Reading a nanobody interface, edit by edit

The target is a nucleotidyltransferase domain-containing protein: MPENSSIFENSLRQLKETVIETFSDEDVYVILFGSRARGDFSHTSDIDVGILPRRPYNRKKLTLLREKIDDLNIPYSVDVVDISNVSDAFREKVMEEGIVWKNWR

The starting binder is a nanobody (VHH): QVQLQESGGGLVQPGGSLRLSCAASGFNIRYNVMSWVRQAPGEGREWVSDISPFDGETFYADSVKGRFTIARDNVKNTLYLLMDSLKSDDTAVYYCARSLYFGAEDLSYIDHWGQGTQVTVSS

Predicted complex (target, then binder):
Amino acid sequence: MPENSSIFENSLRQLKETVIETFSDEDVYVILFGSRARGDFSHTSDIDVGILPRRPYNRKKLTLLREKIDDLNIPYSVDVVDISNVSDAFREKVMEEGIVWKNWR
Amino acid sequence: QVQLQESGGGLVQPGGSLRLSCAASGFNIRYNVMSWVRQAPGEGREWVSDISPFDGETFYADSVKGRFTIARDNVKNTLYLLMDSLKSDDTAVYYCARSLYFGAEDLSYIDHWGQGTQVTVSS
């Protein structure tokens, strides 16, 4: 059976709004990546979100974001990654396949 | 292994132009913050310019704004600094660098440095 697109679209909207709001006072890119960005996902695929900051930020914001995402109670696993300090190969993959949700403005 | 190698420095008269090149290997410059930094004789290092990953937004120190242009060639994996209207106080060693953050003047965020290329502006 196909994934229920109404549930996914609502979950994605809530997630996107929460991430953008949490970083509204920071200069960051917010990037959807992974199988959901590529279009080769399954029903059980994670929603992968990358944060690429323009300048250092309070790292407790990432912890706060993860808590807010848990509180959304969406029926998807969400992985949030700060890609400024990951391997070169991983960052390149995110940048190549990703869909930008927020630029740093 | 990340490596950065600058070239294109030299002796030039005031008002002249130069193009510096930085050949990068071990990573893709398109997906990284790339910077130019210079060091005049007897001085500390001064941030000159950044280019951001992905959309390539450019940032410049006030001292070079309007005269210098940072650019990149993603096919050749090469960073450039196009330097116009050169002045004697542009005399410095110019370093290519990779930074963790962009638009920031704090050099502590640079994780890889080139070996530098000398630019000398004198009549």
């Amino acid at each position: 059976m196909p994934e229920n697109s109404s549930i996914f679209e609502n979950s994605l909207r809530q997630l996107k709004e929460t991430v953008i709001e949490t970083f509204s006072d920071e200069d960051v890119y917010v990037i959807l990546f992974g199988s959901r960005a590529r279009g080769d996902f399954s029903h059980t695929s994670d929603i992968d979100v990358g944060i690429l900051p323009r300048r250092p930020y309070n790292r407790k914001k990432l912890t706060l974001l993860r808590e807010k995402i848990d509180d959304l109670n969406i029926p998807y696993s969400v992985d949030v990654v700060d890609i400024s300090n990951v391997s070169d190969a991983f960052r390149e993959k995110v940048m190549e396949e990703g869909i930008v949700w927020k630029n740093w403005r | 292994q990340v490596q950065l190698q600058e070239s294109g420095g030299g002796l030039v008269q005031p008002g002249g132009s130069l193009r510096l090149s930085c050949a990068a290997s071990g990573f893709n410059i398109r997906y990284n913050v790339m910077s130019w930094v210079r060091q005049a004789p007897g001085e500390g290092r001064e941030w000159v310019s950044d280019i951001s990953p992905f959309d390539g937004e450019t940032f410049y120190a006030d001292s070079v704004k309007g005269r210098f242009t940072i650019a990149r060639d993603n096919v050749k994996n090469t960073l450039y600094l196009l330097m116009d209207s050169l002045k004697s106080d542009d005399t410095a060693v110019y370093y290519c660098a990779r930074s963790l953050y962009f638009g920031a003047e704090d050099l502590s965020y640079i994780d890889h440095w080139g070996q530098g290329t000398q630019v000398t502006v004198s009549s």

On one side of the site, a target helix presents Asp88, Arg91, Glu92, Met95 and Glu96, near strand residues Tyr29 and Val100. On the other lie the target's loop from Arg54 to Pro56 and its tail, Asn103 to Arg105. The binder meets the helix largely with CDR1 and the loop with CDR3, while CDR2 spans the two.

All structures and changes in binding described here are computed predictions, with nothing measured. Each candidate is made from and compared with the working design, the best so far. Residues are numbered sequentially along each chain, not by an antibody scheme.

1. Q: Binder Glu57 grazes target Trp104, while binder Phe102 rests on target Arg54 and Trp104 and bonds backbone to backbone with that arginine. What follows from Glu57 to Asp with Phe102 to Ala? A: The candidate ties with the starting design in silico and is set aside. Asp57 forms a salt bridge with target Arg105, and Ala102 keeps the old partners and the backbone bond. The ring may be dispensable, though new contacts could be masking its loss.

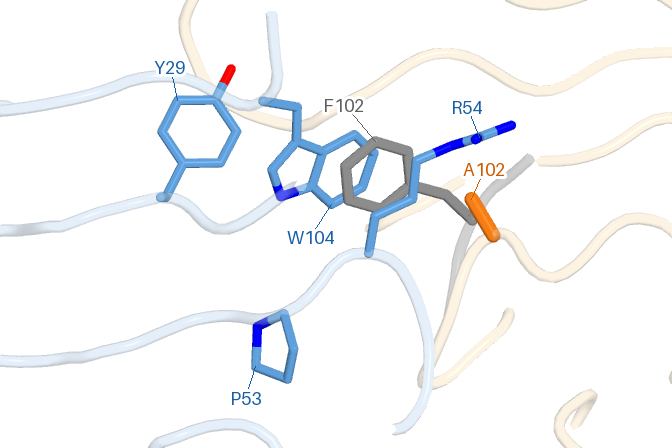
Phe102 to Ala, with the old side chain gray, the new one orange, and target Tyr29, Pro53, Arg54 and Trp104 blue. In every panel, a dashed line is a polar contact in that particular model; the text goes by what most predictions agree on, which may be fewer bonds.

2. Q: In CDR1, Asn28 touches target Glu92 and hydrogen-bonds to it through the backbone; in CDR2, Phe54 lies against target Met95 and Val100. How do Asn28 to Thr and Phe54 to Leu fare? A: Together they outperform the starting design in silico, and both are carried forward. Thr28 adds a side-chain hydrogen bond to target Glu92, and Leu54 settles against target Tyr29 and Met95. Either the hydroxyl or the smaller hydrophobic side chain could be responsible.

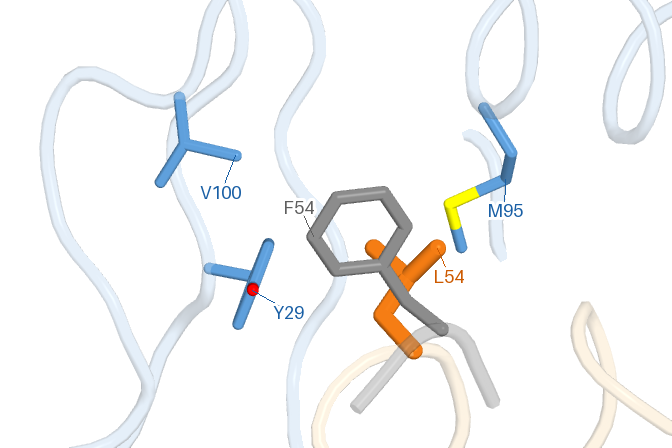
Phe54 to Leu, with target Tyr29, Met95 and Val100.

3. Q: Binder Leu54 touches target Tyr29 and Met95, and Arg98 in CDR3 forms a salt bridge with target Asp88, close to the like charge of target Arg91. What about Leu54 to Ile with Arg98 to Tyr? A: This candidate underperforms by a wide margin in silico. It cannot be placed reliably on the target, so its contacts are unknown. Losing the salt bridge is a plausible cause, but isoleucine's different branching may contribute.

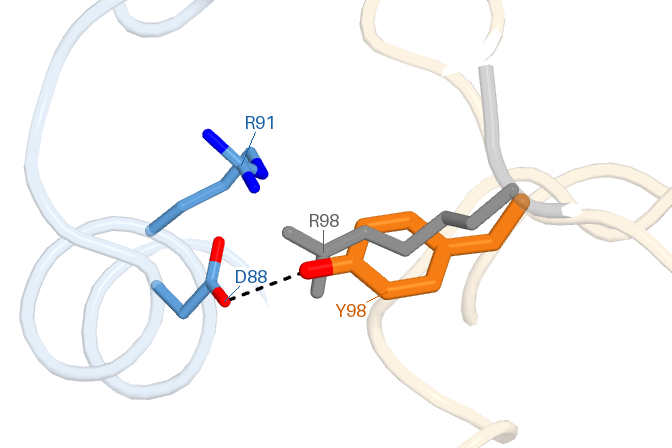
Arg98 to Tyr, with target Asp88 and Arg91.

4. Q: Binder Tyr31 lies along target Glu92, Met95 and Glu96, and binder Tyr109 leans on target Pro56. What happens with Tyr31 to Phe and Tyr109 to His? A: In silico, the pair underperforms the working design. Both rings keep their partners, but binder Thr28 loses its side-chain bond to target Glu92. A smaller, more polar histidine may cover the proline less well, although this candidate cannot separate the edits.

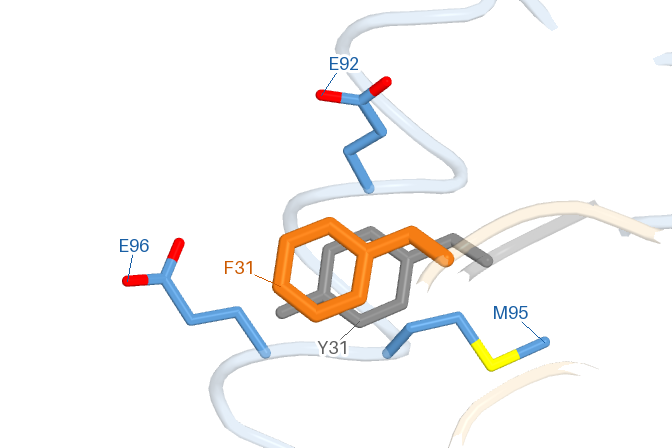
Tyr31 to Phe, with target Glu92, Met95 and Glu96.

5. Q: Phe59 in CDR2 rests against target Arg54. What does Phe59 to Arg do? A: It leaves predicted binding about level and is not kept. Arg59 puts a positive charge near target Arg54, while binder Asp55 gains a hydrogen bond to target Tyr29. That gain may offset the repulsion, or solvent may screen the charges.

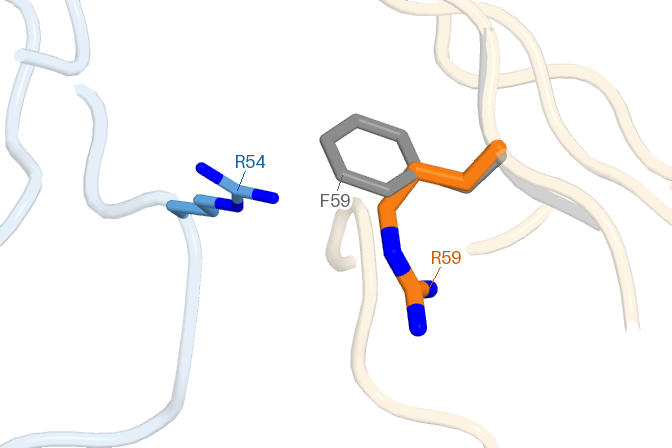
Phe59 to Arg, with target Arg54.

6. Q: Asn32 in CDR1 hydrogen-bonds to target Arg91, and binder Phe102 meets target Arg54 through packing and a backbone bond. How does Asn32 to Tyr with Phe102 to Ala compare? A: It greatly outperforms the working design in silico and takes its place. Tyr32 spreads over target Asp88, Arg91 and Glu92, hydrogen-bonding to the last. Ala102 keeps the backbone bond and touches target Trp104. Binder Tyr31 gains a backbone bond to target Arg91, binder Pro53 and Asp55 bond to target Tyr29, and binder Arg98 is no longer close to target Arg91. Fuller coverage of the helix probably helps, though alanine may also let the binder settle.

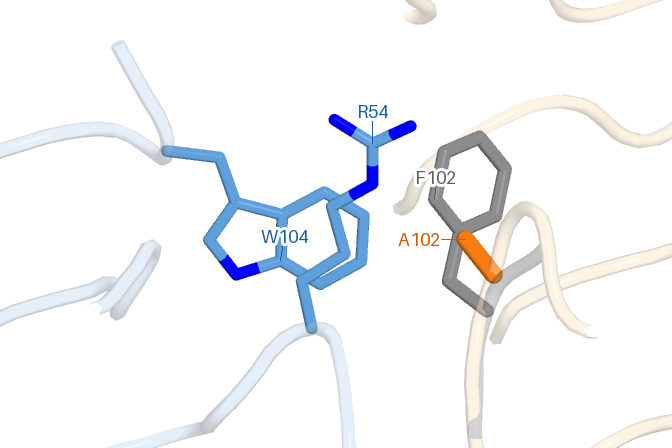
Phe102 to Ala, with target Arg54 and Trp104.

7. Q: Binder Leu54 spans target Tyr29 and Met95. What comes of Leu54 to Val? A: Valine underperforms leucine in silico. It reaches only target Tyr29, and the bonds from binder Pro53 and Asp55 to that tyrosine disappear. Binder Glu57 gains a salt bridge with target Arg54, apparently too little to compensate. Leucine's length and shape seem to fit this hydrophobic spot more closely.

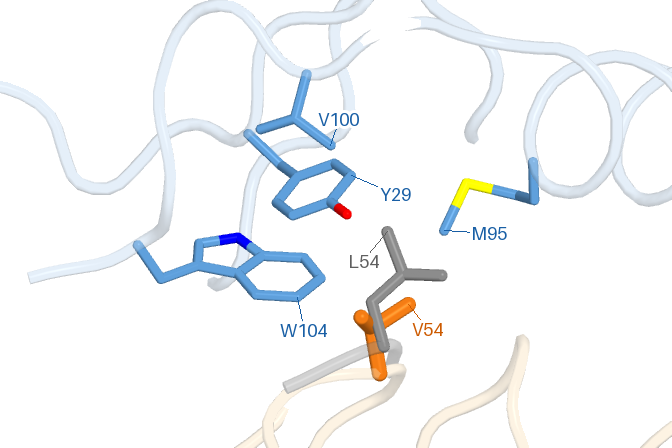
Leu54 to Val, with target Tyr29, Met95, Val100 and Trp104.

8. Q: Binder Tyr31 and Tyr32 together cover the target helix from Asp88 to Glu96. What is the effect of Tyr31 to Phe with Tyr32 to Asn? A: The candidate underperforms in silico. Phe31 keeps its packing but lacks the backbone bond to target Arg91, and Asn32 offers only a hydrogen bond to that arginine. Binder Arg98 again sits near the same positive charge. The likeliest cost is the surface that Tyr32 covered.

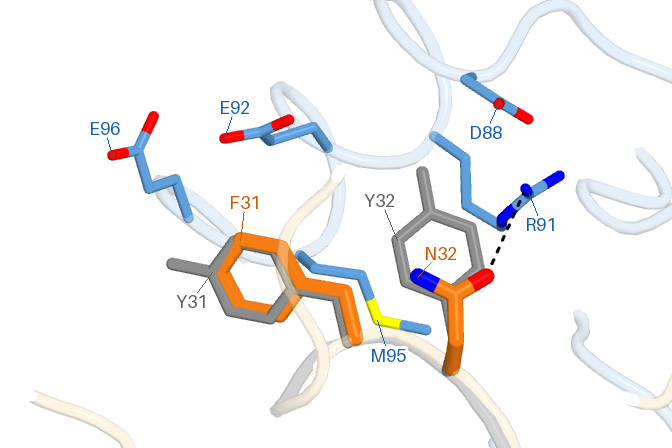
Tyr31 to Phe and Tyr32 to Asn, with target Asp88, Arg91, Glu92, Met95 and Glu96.

9. Q: Phe27 in CDR1 only brushes target Glu92. How does Phe27 to Glu turn out? A: It underperforms severely in silico. Glu27 brings a negative charge near target Glu92, binder Thr28 loses its bonds to that residue, and binder Tyr31 loses its backbone bond to target Arg91. Besides causing repulsion, the edit may remove a ring that supports the shape of CDR1 from within.

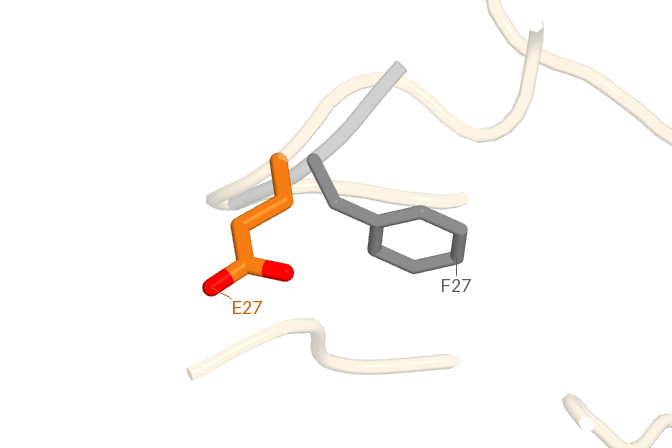
Phe27 to Glu, with the old binder laid onto the new pose and no target residue near enough to draw.

10. Q: Binder Phe59 contacts target Arg54, and binder Arg98 pairs with target Asp88. Where do Phe59 to Trp and Arg98 to Phe lead? A: The result underperforms heavily in silico, with no dependable bound arrangement to inspect. As in candidate 3, an uncharged ring replaces Arg98, which points to the salt bridge as important. Neither candidate changes Arg98 alone, however, and tryptophan's bulk could also matter.

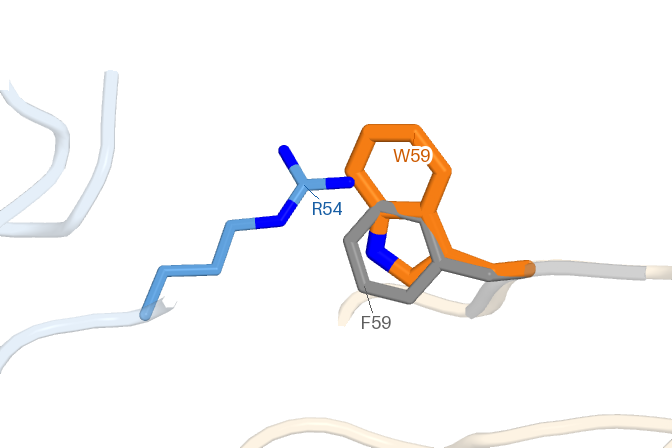
Phe59 to Trp beside target Arg54, with the variant laid onto the earlier design's pose.

11. Q: Binder Tyr31 sits on target Glu92, Met95 and Glu96, and binder Leu54 on target Tyr29 and Met95. What about Tyr31 to Phe with Leu54 to Phe? A: This combination underperforms in silico. Phe31 preserves the old contacts and Phe54 additionally reaches target Ile31 and Val100, yet binder Tyr32 loses touch with target Asp88. The larger side chain at 54 may shift the binder on the helix, so touching more need not mean fitting better.

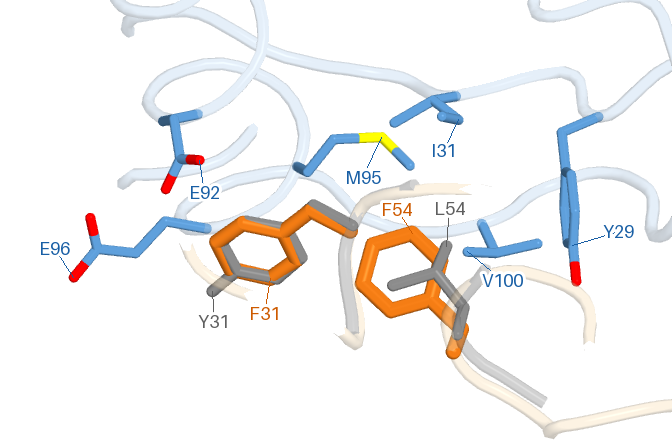
Tyr31 to Phe and Leu54 to Phe, with target Tyr29, Ile31, Glu92, Met95, Glu96 and Val100.

12. Q: In CDR2, Ser52 touches target Trp104, and Leu54 touches target Tyr29 and Met95. What do Ser52 to Arg and Leu54 to Asn bring? A: In silico they underperform by a long way. Arg52 stays on target Trp104 and bonds to target Asn103, while Asn54 trades packing for a bond to the backbone of target Met95. Binder Tyr31, Pro53 and Asp55 lose hydrogen bonds to the target. A polar group in a hydrophobic spot, crowding by arginine, or both may explain it.

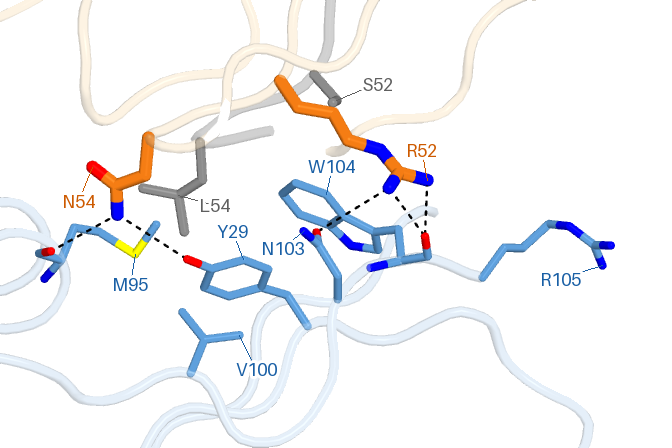
Leu54 to Asn and Ser52 to Arg, with target Tyr29, Met95, Val100, Asn103, Trp104 and Arg105.

13. Q: In CDR3, Tyr101 lies along target Pro53 to Pro56, and Gly103 skims target Arg54 and Arg55. How do Tyr101 to Leu and Gly103 to Pro perform? A: They underperform the working design in silico. Leu101 touches the same stretch, Pro103 makes no lasting contact, and binder Thr28 and Tyr31 lose their hydrogen bonds to the target helix. Removing the flat ring or stiffening the loop may tilt the whole binder.

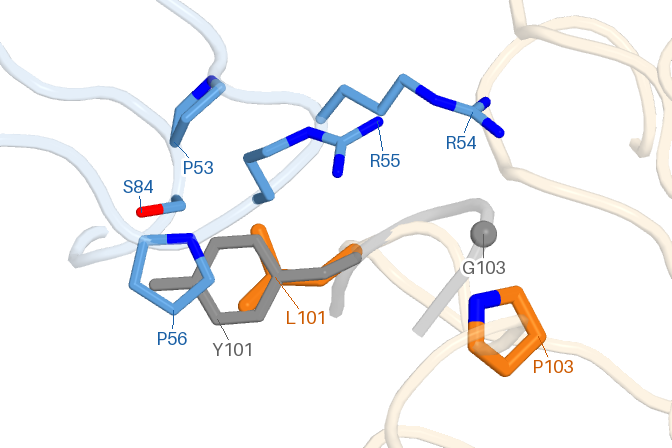
Tyr101 to Leu and Gly103 to Pro, with target Pro53, Arg54, Arg55, Pro56 and Ser84.

14. Q: With binder Leu54 on target Tyr29 and Met95, and binder Tyr101 on target Pro53 to Pro56, what follows from Leu54 to Met and Tyr101 to Trp? A: The candidate underperforms sharply in silico. Met54 retains only target Met95, and Trp101 leaves most of the loop, touching target Pro53 and Ser84. CDR1 also loses backbone bonds to the helix. Tryptophan may be too large to lie as tyrosine does, though methionine could share the blame.

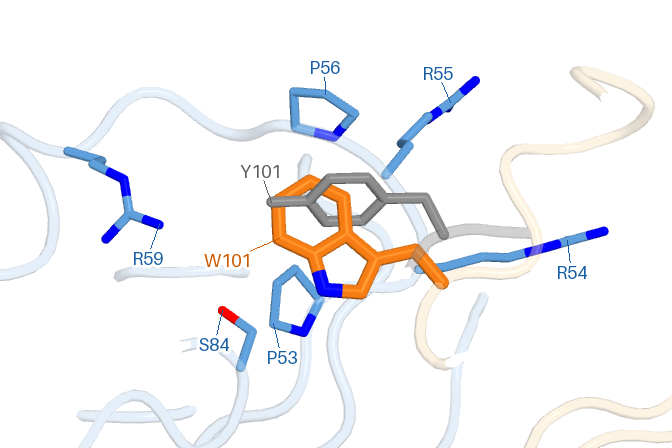
Tyr101 to Trp, with target Pro53, Arg54, Arg55, Pro56, Arg59 and Ser84.

15. Q: Binder Tyr31 covers target Glu92, Met95 and Glu96 and bonds through its backbone to target Arg91. What does Tyr31 to Phe do alone? A: It roughly matches the working design in silico, and tyrosine stays. The contacts all persist, suggesting that the hydroxyl adds little. The setbacks in candidates 4, 8 and 11 therefore probably owe more to His109, Asn32 and Phe54 in the binder.

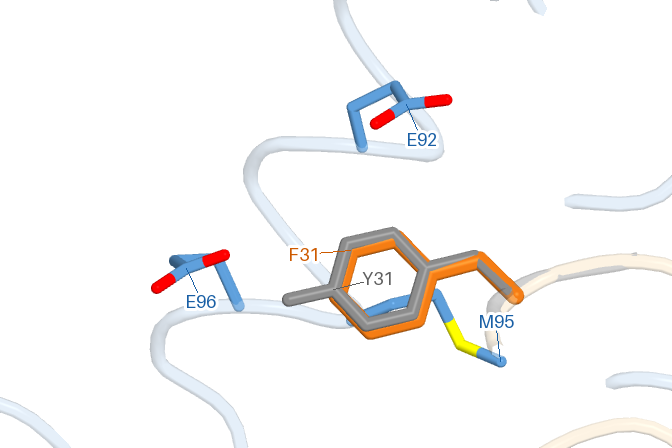
Tyr31 to Phe, beside target Glu92, Met95 and Glu96.

16. Q: Ala104 in CDR3 has no consistent contact with the target. What comes of Ala104 to Leu? A: Leucine outperforms alanine in silico and joins the working design. It reaches target Arg55, and binder Asp55 gains a hydrogen bond to target Asn103. Arginine has a hydrocarbon stem beneath its charged tip, which likely gives a larger nonpolar side chain something to rest on.

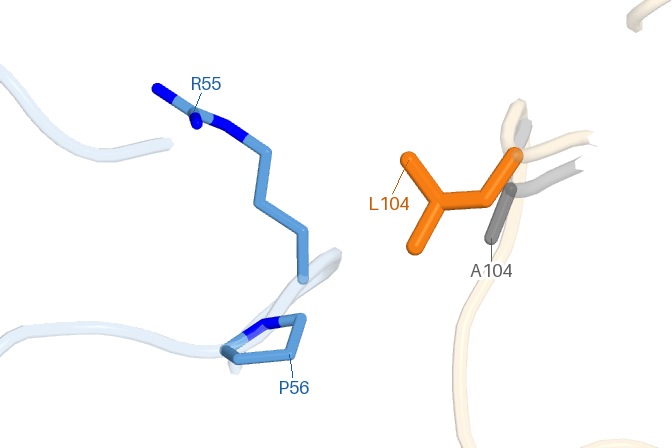
Ala104 to Leu, with target Arg55 and Pro56.

17. Q: Binder Leu104 now lies against target Arg55. How does Leu104 to Val compare? A: The two are about even in silico, so leucine remains. Val104 still touches target Arg55, suggesting that a modest step up from alanine is enough to reach it.

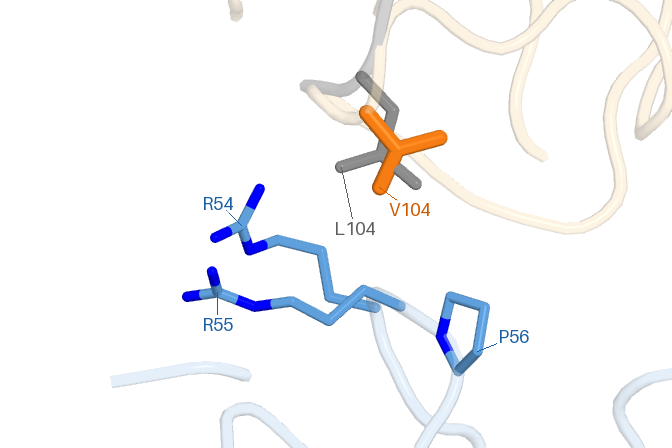
Leu104 to Val, with target Arg54, Arg55 and Pro56.

18. Q: Binder Tyr31 still meets target Arg91, Glu92, Met95 and Glu96. What does Tyr31 to Phe do with binder Leu104 in place? A: It performs on a par with the working design in silico and is not adopted. Packing and the backbone bond are unchanged, again implying that the ring and main chain do the work.

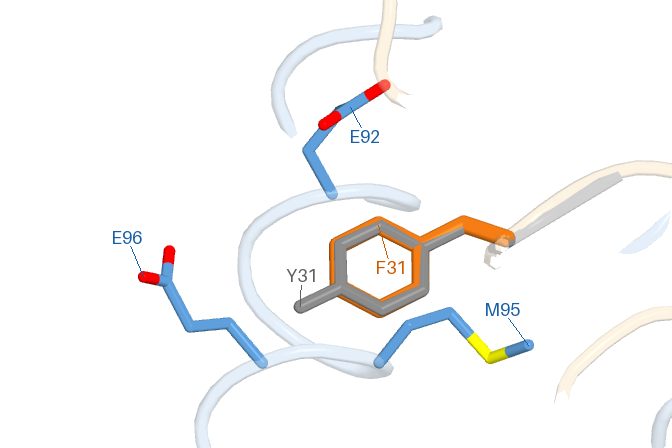
Tyr31 to Phe, shown with target Glu92, Met95 and Glu96.

The best design overall is candidate 16, which far outperforms the start in silico and has a confidently predicted interface. It carries Asn28 to Thr, Asn32 to Tyr, Phe54 to Leu, Phe102 to Ala and Ala104 to Leu.

Its sequence: QVQLQESGGGLVQPGGSLRLSCAASGFTIRYYVMSWVRQAPGEGREWVSDISPLDGETFYADSVKGRFTIARDNVKNTLYLLMDSLKSDDTAVYYCARSLYAGLEDLSYIDHWGQGTQVTVSS

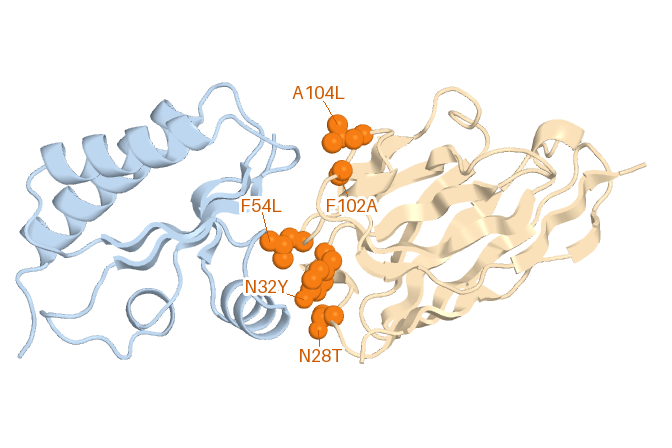
The final complex, with the target pale blue, the binder pale orange and side chains that differ from the start as orange spheres.

Against the target helix, the predictions favor aromatic rings in CDR1: tyrosine at binder position 32, which both packs and hydrogen-bonds, and either tyrosine or phenylalanine at 31. Binder Thr28 bonds to target Glu92, though its benefit is never isolated. Binder Arg98, paired with target Asp88, appears worth preserving.

In the middle of the site, the predictions favor leucine at binder position 54, against target Tyr29 and Met95, with binder Pro53 and Asp55 hydrogen-bonding to that tyrosine. Along the target loop, they favor keeping binder Tyr101 and Tyr109 and placing leucine or valine at 104 against target Arg55. Binder position 102 holds target Arg54 through its backbone, so alanine suffices.

The clearest things to avoid for predicted binding are glutamate in place of binder Phe27 and valine at 54. Paired edits also argue, less directly, against aromatic replacements for Arg98, bulky or polar residues at 54, arginine at 52, leucine or tryptophan at 101, proline at 103 and histidine at 109. Many of these candidates lose hydrogen bonds away from the edited residue, so each edit is best judged across the whole modelled interface.